Q: The target is the archaeal signal recognition particle 19 kDa protein, and the binder is a nanobody.

Target sequence: MSDKRVVIWPTYLDKRASRKEGRRVPRRLSVKSPKLDEIRKALEKLGFEPEIESDKAYPRRWWEGGGRITVQNVNSKGELLRAVAMKIKEMRSQ

Starting nanobody: DVQLQESGGGLVQAGGSLRLSCAASGSFFGPILAGWWRQAPGKEREFVARIFVGDPRKLADSVKGRFTISIDSAENTLALQMNRLKPEDTAVYYCFAIDDGFYWGQGTQVTVSS

Predicted complex (target, then binder):
């Protein structure tokens, strides 16, 4: 089993980001300004084991700071990102 | 729109078994992620098990070795086989699915008597 963890930057899920700025989820499935804690909670609720790395910054948006999440390796990173985005939407609709 | 309906709950003695089923209706089968959560009285919903496309199934530590999750794509159903049930497994069990939205079932009561 691979020891490599998947890195999830908040910009990957951010509806306000262009794909050039780092969005990796279709805009219609993305969320506005996803918070690090929302990503962590979504992953935990879906049965993953995330870790927060608070001192990292995404290169193309370094001025925003905010850290990143790592999680166990998965075979489909794109599907993981979509699942997390959908879970955050559900969490926000409470 | 996907609609989810659980079945198979009921009253069972400790040590017994139940099989829950979750039928999906609507236009799509084959979600990215599907699974089961449960909620005991006075507690928040907790994760039980999931299937994530292309990855091994995941079960919560409290049910690992006792519960098995499976999917029948031909019947468009998700199943949870629950063996060696304990009173602490008493809860309403909800299926859920994620594809281009997040969907919950209505829940089915599982009661395990000592």
């Amino acid at each position: 089993m691979s020891d490599k963890r998947v890195v999830i930057w908040p910009t990957y899920l951010d509806k306000r980001a262009s794909r050039k700025e780092g969005r990796r989820v279709p805009r219609r499935l993305s969320v506005k300004s996803p918070k690090l804690d929302e990503i962590r909670k979504a992953l935990e609720k879906l049965g993953f084991e995330p870790e927060i790395e608070s001192d990292k910054a995404y290169p193309r948006r370094w001025w925003e700071g905010g850290g990143r999440i790592t999680v166990q390796n998965v075979n489909s990173k794109g599907e993981l990102l979509r699942a997390v985005a959908m879970k955050i939407k559900e969490m926000r609709s409470q | 729109d996907v609609q989810l309906q659980e079945s198979g709950g009921g009253l069972v003695q400790a040590g017994g078994s139940l099989r829950l089923s979750c039928a999906a209706s609507g236009s799509f089968f084959g979600p990215i992620l599907a699974g089961w959560w449960r909620q005991a009285p006075g507690k928040e919903r907790e994760f039980v098990a999931r299937i994530f496309v292309g990855d091994p199934r995941k079960l919560a530590d409290s049910v690992k070795g006792r519960f098995t999750i499976s999917i029948d794509s031909a019947e468009n159903t998700l199943a949870l086989q629950m063996n060696r049930l304990k009173p602490e497994d008493t809860a309403v069990y909800y299926c859920f699915a994620i594809d281009d939205g997040f969907y919950w079932g209505q829940g089915t009561q599982v009661t395990v008597s000592s």

Where do they meet?

A: The nanobody covers the target's helix end at K45 and L46, the following loop from G47 to E49, another loop around V74 and N75, and a helix carrying E79 through E90. It uses all three CDR loops and some framework. Numbering runs sequentially along each chain, not by an antibody scheme. All structures and effects of swaps here come from computer prediction, not measurement.

Q: Is L33I, in CDR1, predicted to weaken or strengthen the binder's grip?

A: Strengthen it, so I33 is carried forward. Leucine rests against the target's L46 and F48, while isoleucine keeps only L46, and the binder's V53 loses touch with the target's E79. Fewer contacts do not explain the gain.

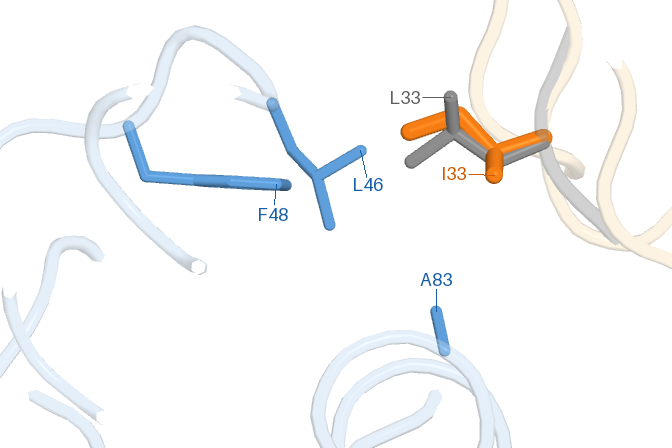
L33I beside the target's L46, F48 and A83, with the old side chain gray, the new one orange and target residues blue. These views use one predicted model apiece and draw its polar contacts as dashes; some don't hold up in repeat predictions, and the text doesn't count them.

Q: Claim: the F52Y variant, changed in CDR2, binds better than the best design so far. Agree or disagree?

A: Disagree; it is predicted to bind far worse, with no reliable placement on the target. F52 nestles among the target's F48, V74, E79 and L80. That mostly greasy patch may have no room or partner for an added hydroxyl.

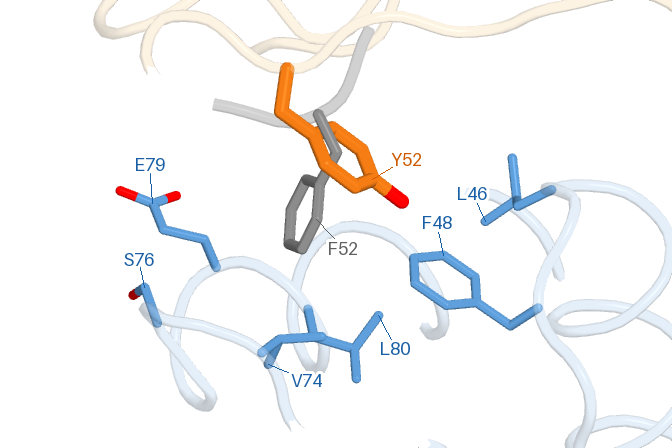
F52Y overlaid on the earlier pose, near the target's F48, V74, E79 and L80.

Q: Claim: the G54A variant and the best design so far bind about equally. True or false?

A: False; predicted binding is worse. Alanine keeps this CDR2 position's backbone hydrogen bond to the target's N75 and also presses against that residue, but the binder's D55 stops packing there. Even a methyl may crowd the loop.

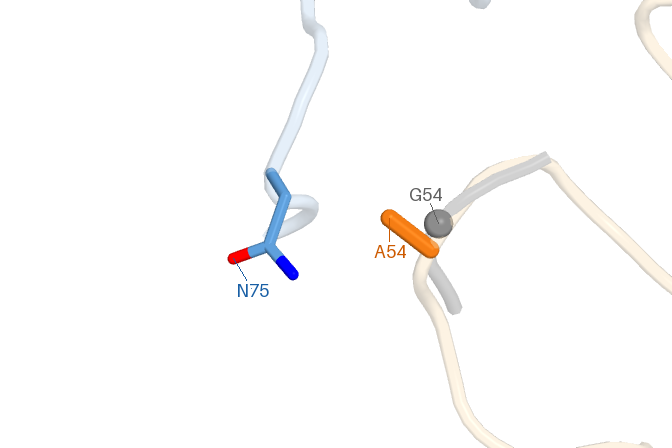
G54A beside the target's N75.

Q: Would you expect I33H to destabilise the complex?

A: Yes, severely: the prediction no longer settles on a binding arrangement. I33 touches the target's L46, and a polar ring is probably a poor substitute for an aliphatic side chain against leucine.

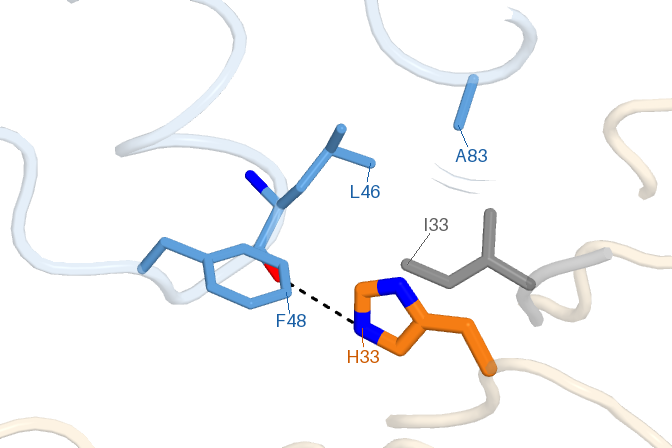
I33H near the target's L46, F48 and A83.

Q: Is predicted binding preserved, improved or reduced after I98P, in CDR3?

A: Greatly reduced, and the docking becomes uncertain. I98 lies against the target's L46, A83 and M86, bridging two helices. Proline probably covers less of that hydrophobic surface, and it also constrains the backbone.

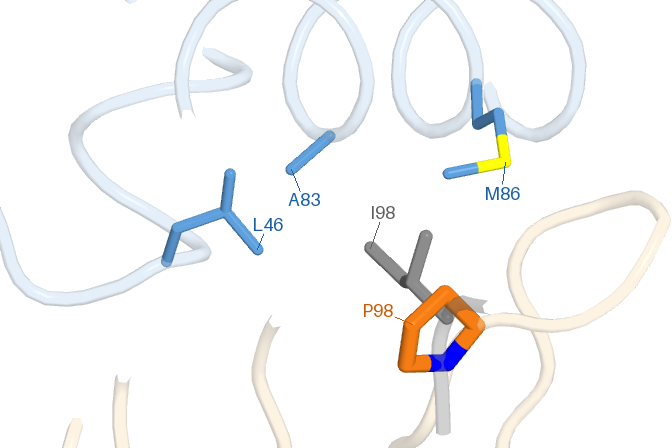
I98P with the target's L46, A83 and M86.

Q: How would you describe the predicted impact of G54Y on binding?

A: Strongly negative, with no dependable model of the complex. Glycine brings the binder's backbone within hydrogen-bonding reach of the target's N75. Since alanine also does worse, this turn seems to need glycine's small size or flexibility.

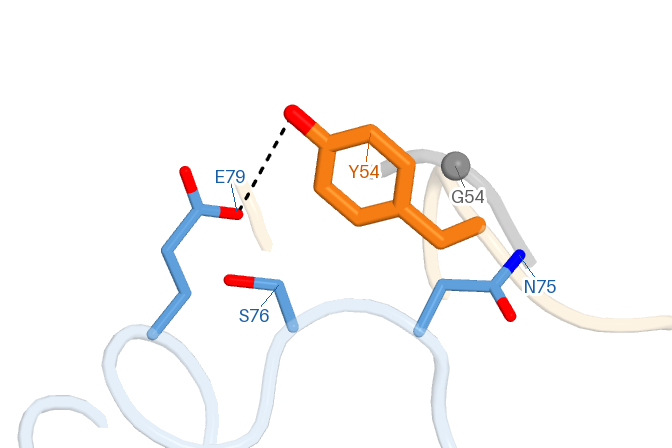
G54Y near the target's N75, S76 and E79.

Q: Do I98D and D100P together loosen or tighten the modelled grip?

A: They loosen it greatly, leaving the binder's position in doubt. I98 sits on the target's L46, A83 and M86, whereas D100 only grazes M86. A charge on that greasy patch looks costly, but the proline could also distort CDR3, and the two effects cannot be separated.

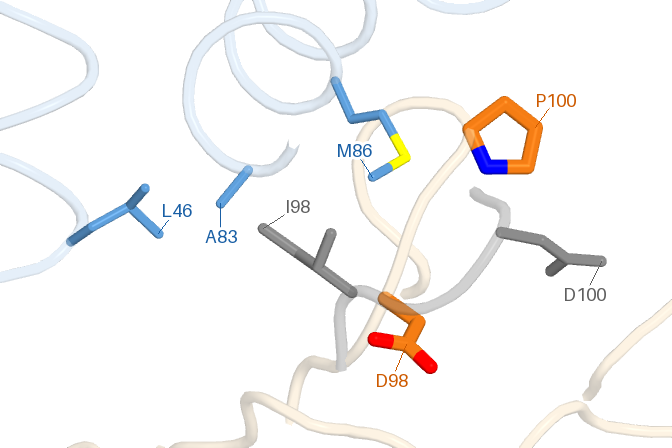
I98D and D100P overlaid on the earlier pose, with the target's L46, A83 and M86.

Q: Claim: F102K, in CDR3, makes a better binder than the best design so far. Do you agree?

A: No; predicted binding is far worse, and no convincing complex emerges. F102 lies along the target's K87 and E90. Lysine might pair with the glutamate, but it gives up the flat ring and brings positive charge near K87.

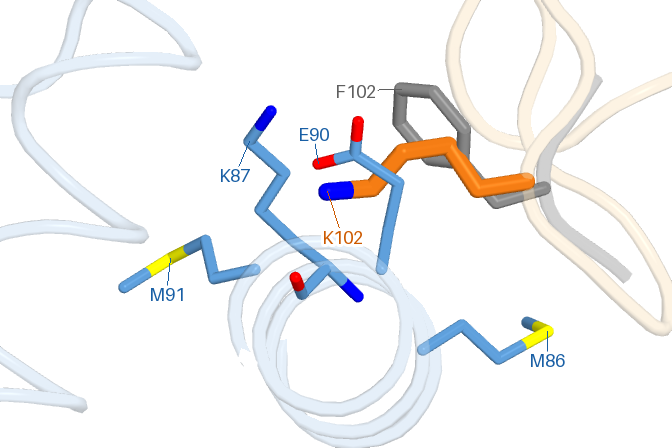
F102K overlaid on the earlier pose, near the target's M86, K87 and E90.

Q: Claim: the F102W variant is about level with the best design so far. True or false?

A: False; it is predicted to bind far worse, again without a trustworthy fit. Aromatic character alone is evidently not enough against the target's K87 and E90. With lysine also losing, phenylalanine's particular size and shape may be what counts.

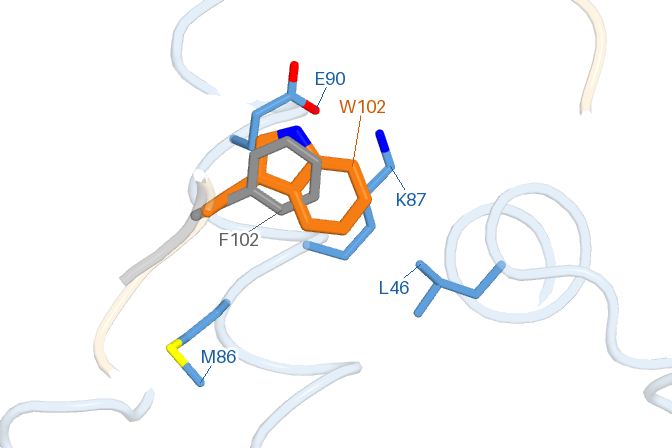
F102W overlaid on the earlier pose, near the target's L46, K87 and E90.

Q: Should I32E, in CDR1, be expected to destabilise the complex?

A: Yes, markedly, and the predicted placement becomes unreliable. I32 leans on the target's E79. Glutamate would replace that packing with two neighbouring negative charges, which plausibly repel.

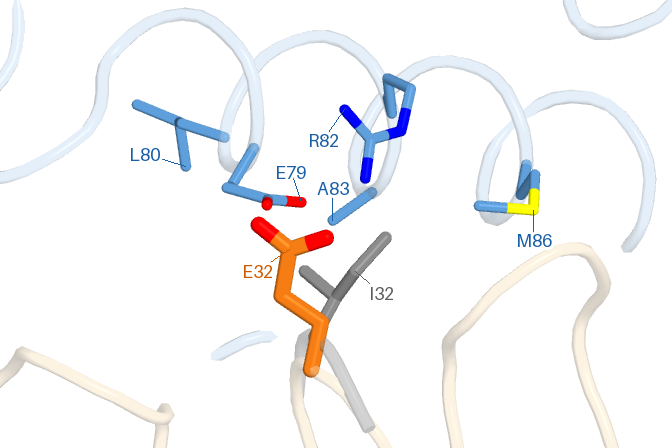
I32E overlaid on the earlier pose, near the target's E79, R82 and A83.

Q: Does D55Q, in CDR2, preserve, improve or reduce predicted binding?

A: It reduces it. D55 touches the target's V74 and N75 and hydrogen-bonds to the N75 backbone. Glutamine retains only V74, and the binder's F52 loses its contact with the target's E79. The longer side chain seems poorly placed to bond with this loop.

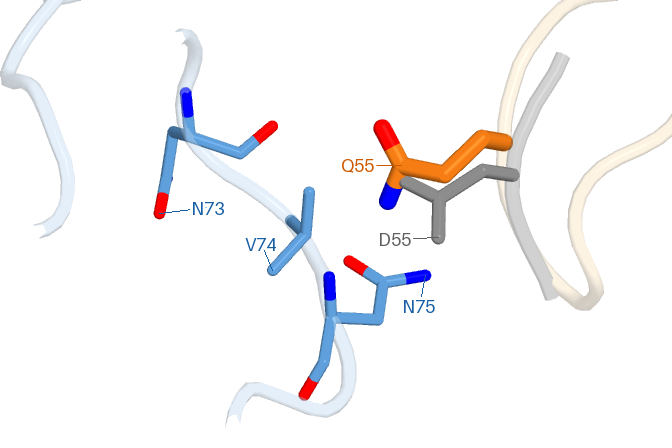
D55Q beside the target's N73, V74 and N75.

Q: What is the predicted impact of F52H?

A: Very negative; the binder finds no clear seat. Histidine offers a smaller, polar ring where phenylalanine meets the target's F48, V74, E79 and L80. Taken with tyrosine, this suggests the patch prefers a wholly nonpolar ring.

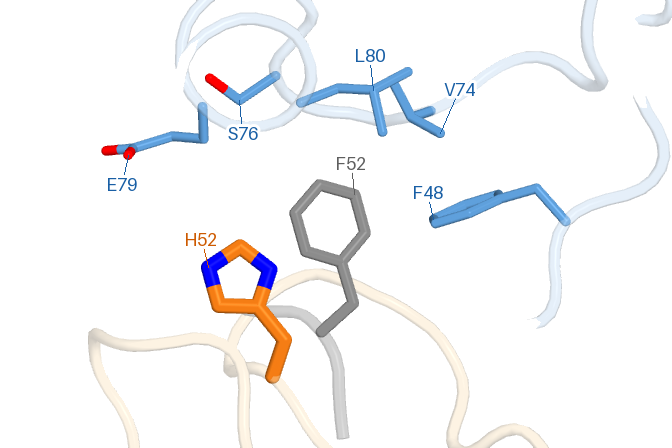
F52H overlaid on the earlier pose, among the target's F48, V74, E79 and L80.

Q: Does P56Q, in CDR2, weaken or strengthen the predicted grip?

A: It strengthens it greatly, and Q56 joins I33 in the best design so far. Proline makes no consistent contact. Glutamine hydrogen-bonds to the target's backbone at N73 and N75 and packs against V74 and N75, while the binder's D55 gives up its contacts there. The binder's R50 and K58 also gain packing on the target's G47, and its V53 regains the target's E79. An amide suits exposed loop backbone, and removing proline may help CDR2 settle.

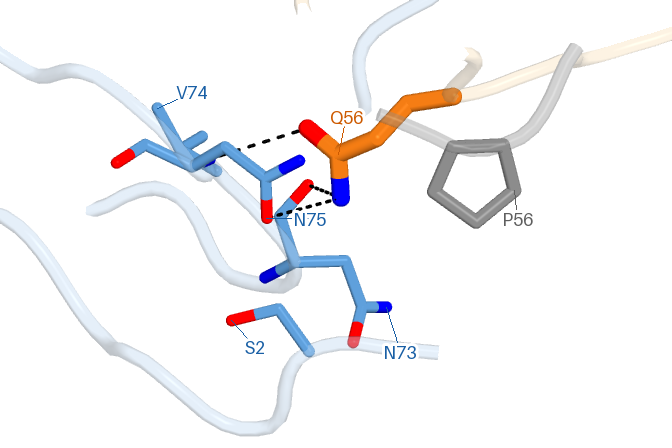
P56Q beside the target's N73, V74 and N75.

Q: Claim: the R50V variant, also in CDR2, outdoes the best design so far. Agree or disagree?

A: Disagree; predicted binding is far worse, with no assured orientation. R50 hydrogen-bonds to the target's backbone at L46 and G47 and rests on G47 and F48. Arginine suits the carbonyls exposed at a helix end, whereas valine's side chain is short and cannot donate hydrogen bonds.

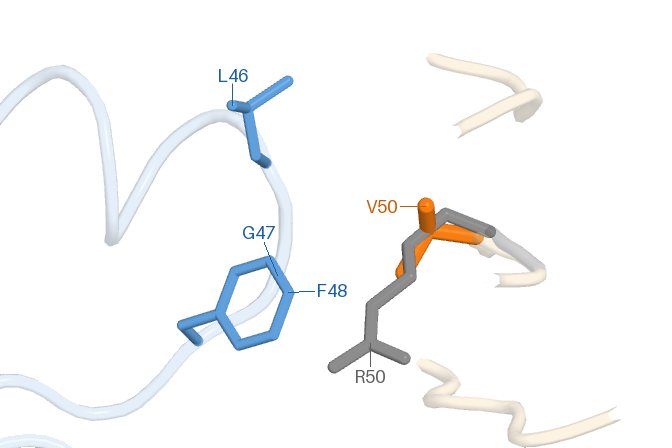
R50V overlaid on the earlier pose, with the target's L46, G47 and F48.

Q: Claim: the I98F variant and the best design so far bind about equally. True or false?

A: False; the variant is predicted to bind worse. The ring keeps the target's A83 and M86 but trades L46 for R82. Some contacts appear, including a hydrogen bond from the binder's D99 backbone to the target's R82. However, the binder's R50 loses its bond to the target's L46, its F47 also leaves L46, and its I33 leaves the target's F48, which it had been touching again. The extra bulk seems to shift the interface.

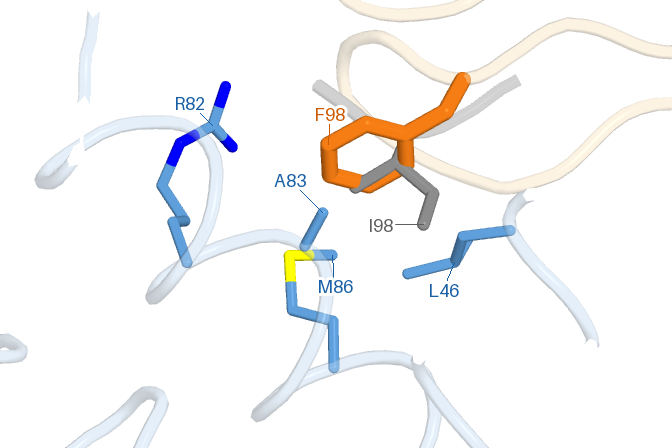
I98F with the target's L46, R82, A83 and M86.

Q: Would you expect Q56F to destabilise the complex?

A: Yes, badly; the modelled docking is no longer credible. Phenylalanine's side chain cannot make glutamine's hydrogen bonds to the target's N73 and N75 backbone, and may be too bulky. Simply being rid of proline does not appear sufficient.

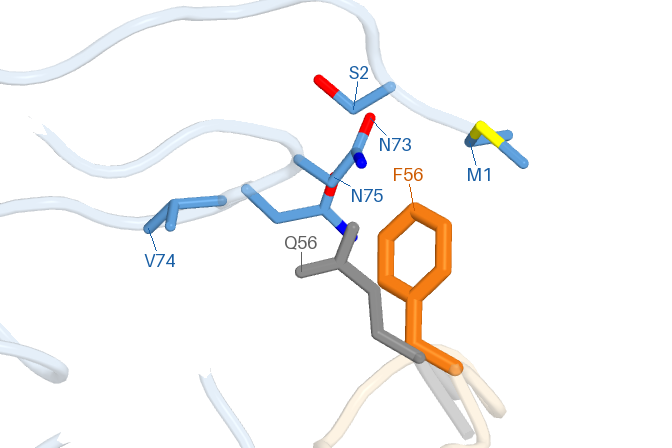
Q56F overlaid on the earlier pose, near the target's N73, V74 and N75.

Q: With R50I and V53A together, is predicted binding preserved, improved or reduced?

A: Sharply reduced, with no firm pose. Isoleucine cannot supply arginine's bonds to the target's L46 and G47, and alanine shortens the side chain touching the target's E79. R50V makes the lost arginine a plausible cause, but the share due to V53A is unknown.

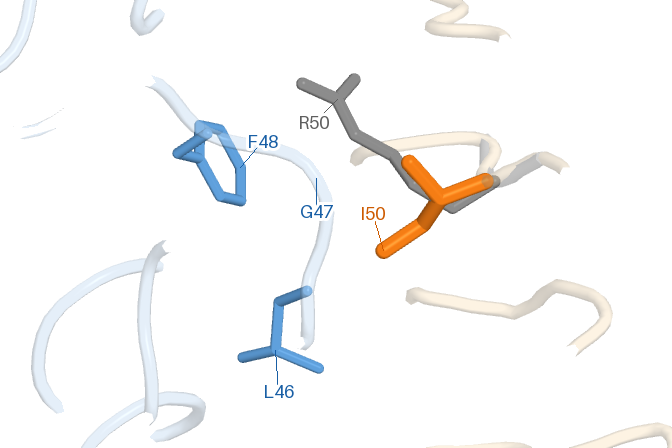
R50I overlaid on the earlier pose, with the target's L46, G47 and F48.

Q: How would you describe the predicted impact of P31L and D55T together?

A: Positive, and both are kept. Position 31 in CDR1 has no lasting target contact either way. D55 has been idle since P56Q, whereas threonine hydrogen-bonds to the target's N75. The binder's I33 gains the target's A83, its F52 gains S76, and its D100 forms a salt bridge with the target's R28, though R50 stops packing on the target's G47. The threonine bond may help, but leucine could reshape CDR1, so neither swap can take sole credit.

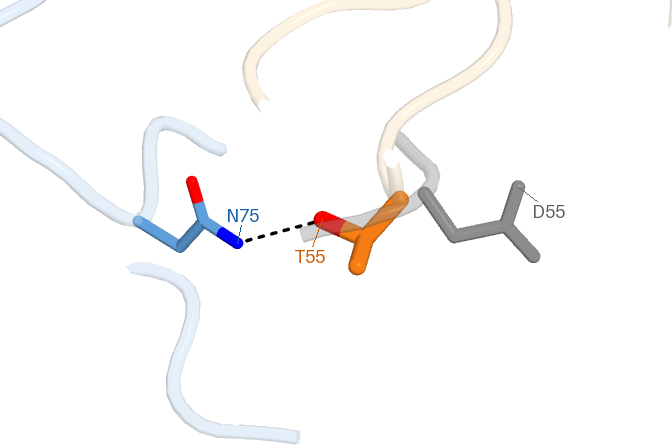
D55T beside the target's N75.

Q: Which design comes out best overall?

A: The one with P31L, L33I, D55T and P56Q. Its interface is confidently modelled, and it is predicted to bind far better than the start.

Final nanobody: DVQLQESGGGLVQAGGSLRLSCAASGSFFGLIIAGWWRQAPGKEREFVARIFVGTQRKLADSVKGRFTISIDSAENTLALQMNRLKPEDTAVYYCFAIDDGFYWGQGTQVTVSS

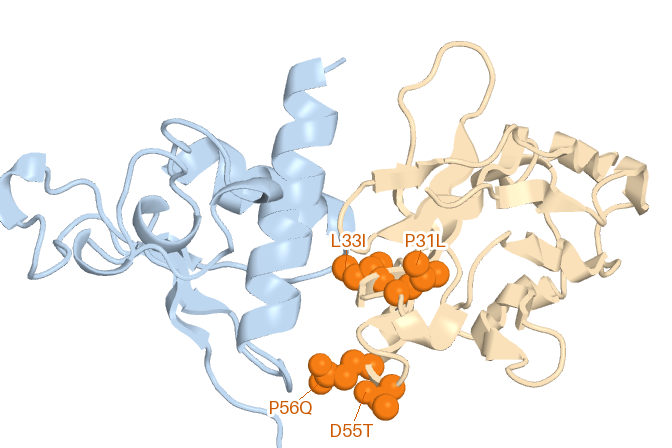
The final complex, with the target pale blue, the binder pale orange and the changed side chains as orange spheres.

Q: What does this target want from a binder?

A: The predictions favor closely fitted nonpolar side chains in the middle: isoleucine at binder positions 33 and 98 over the target's L46 and A83, and phenylalanine at 52 against its F48, V74 and L80. Along the target's helix, they favor I32 against E79 and F102 against K87 and E90.

Around that core, they favor hydrogen bonds to exposed target backbone, from R50 to L46 and G47 and from Q56 to N73 and N75. Glycine is preferred at binder position 54, and a short polar side chain at 55 can reach the target's N75. The binder's W37 and W104 bond to the target's K45 and E90, and its K58 pairs with the target's E49, though no variant tests these three.

They disfavor polar groups at binder positions 33 and 52, acid at 32, added bulk at 54, 98 and 102, proline at 98, lysine at 102, and greasy replacements for R50 or Q56.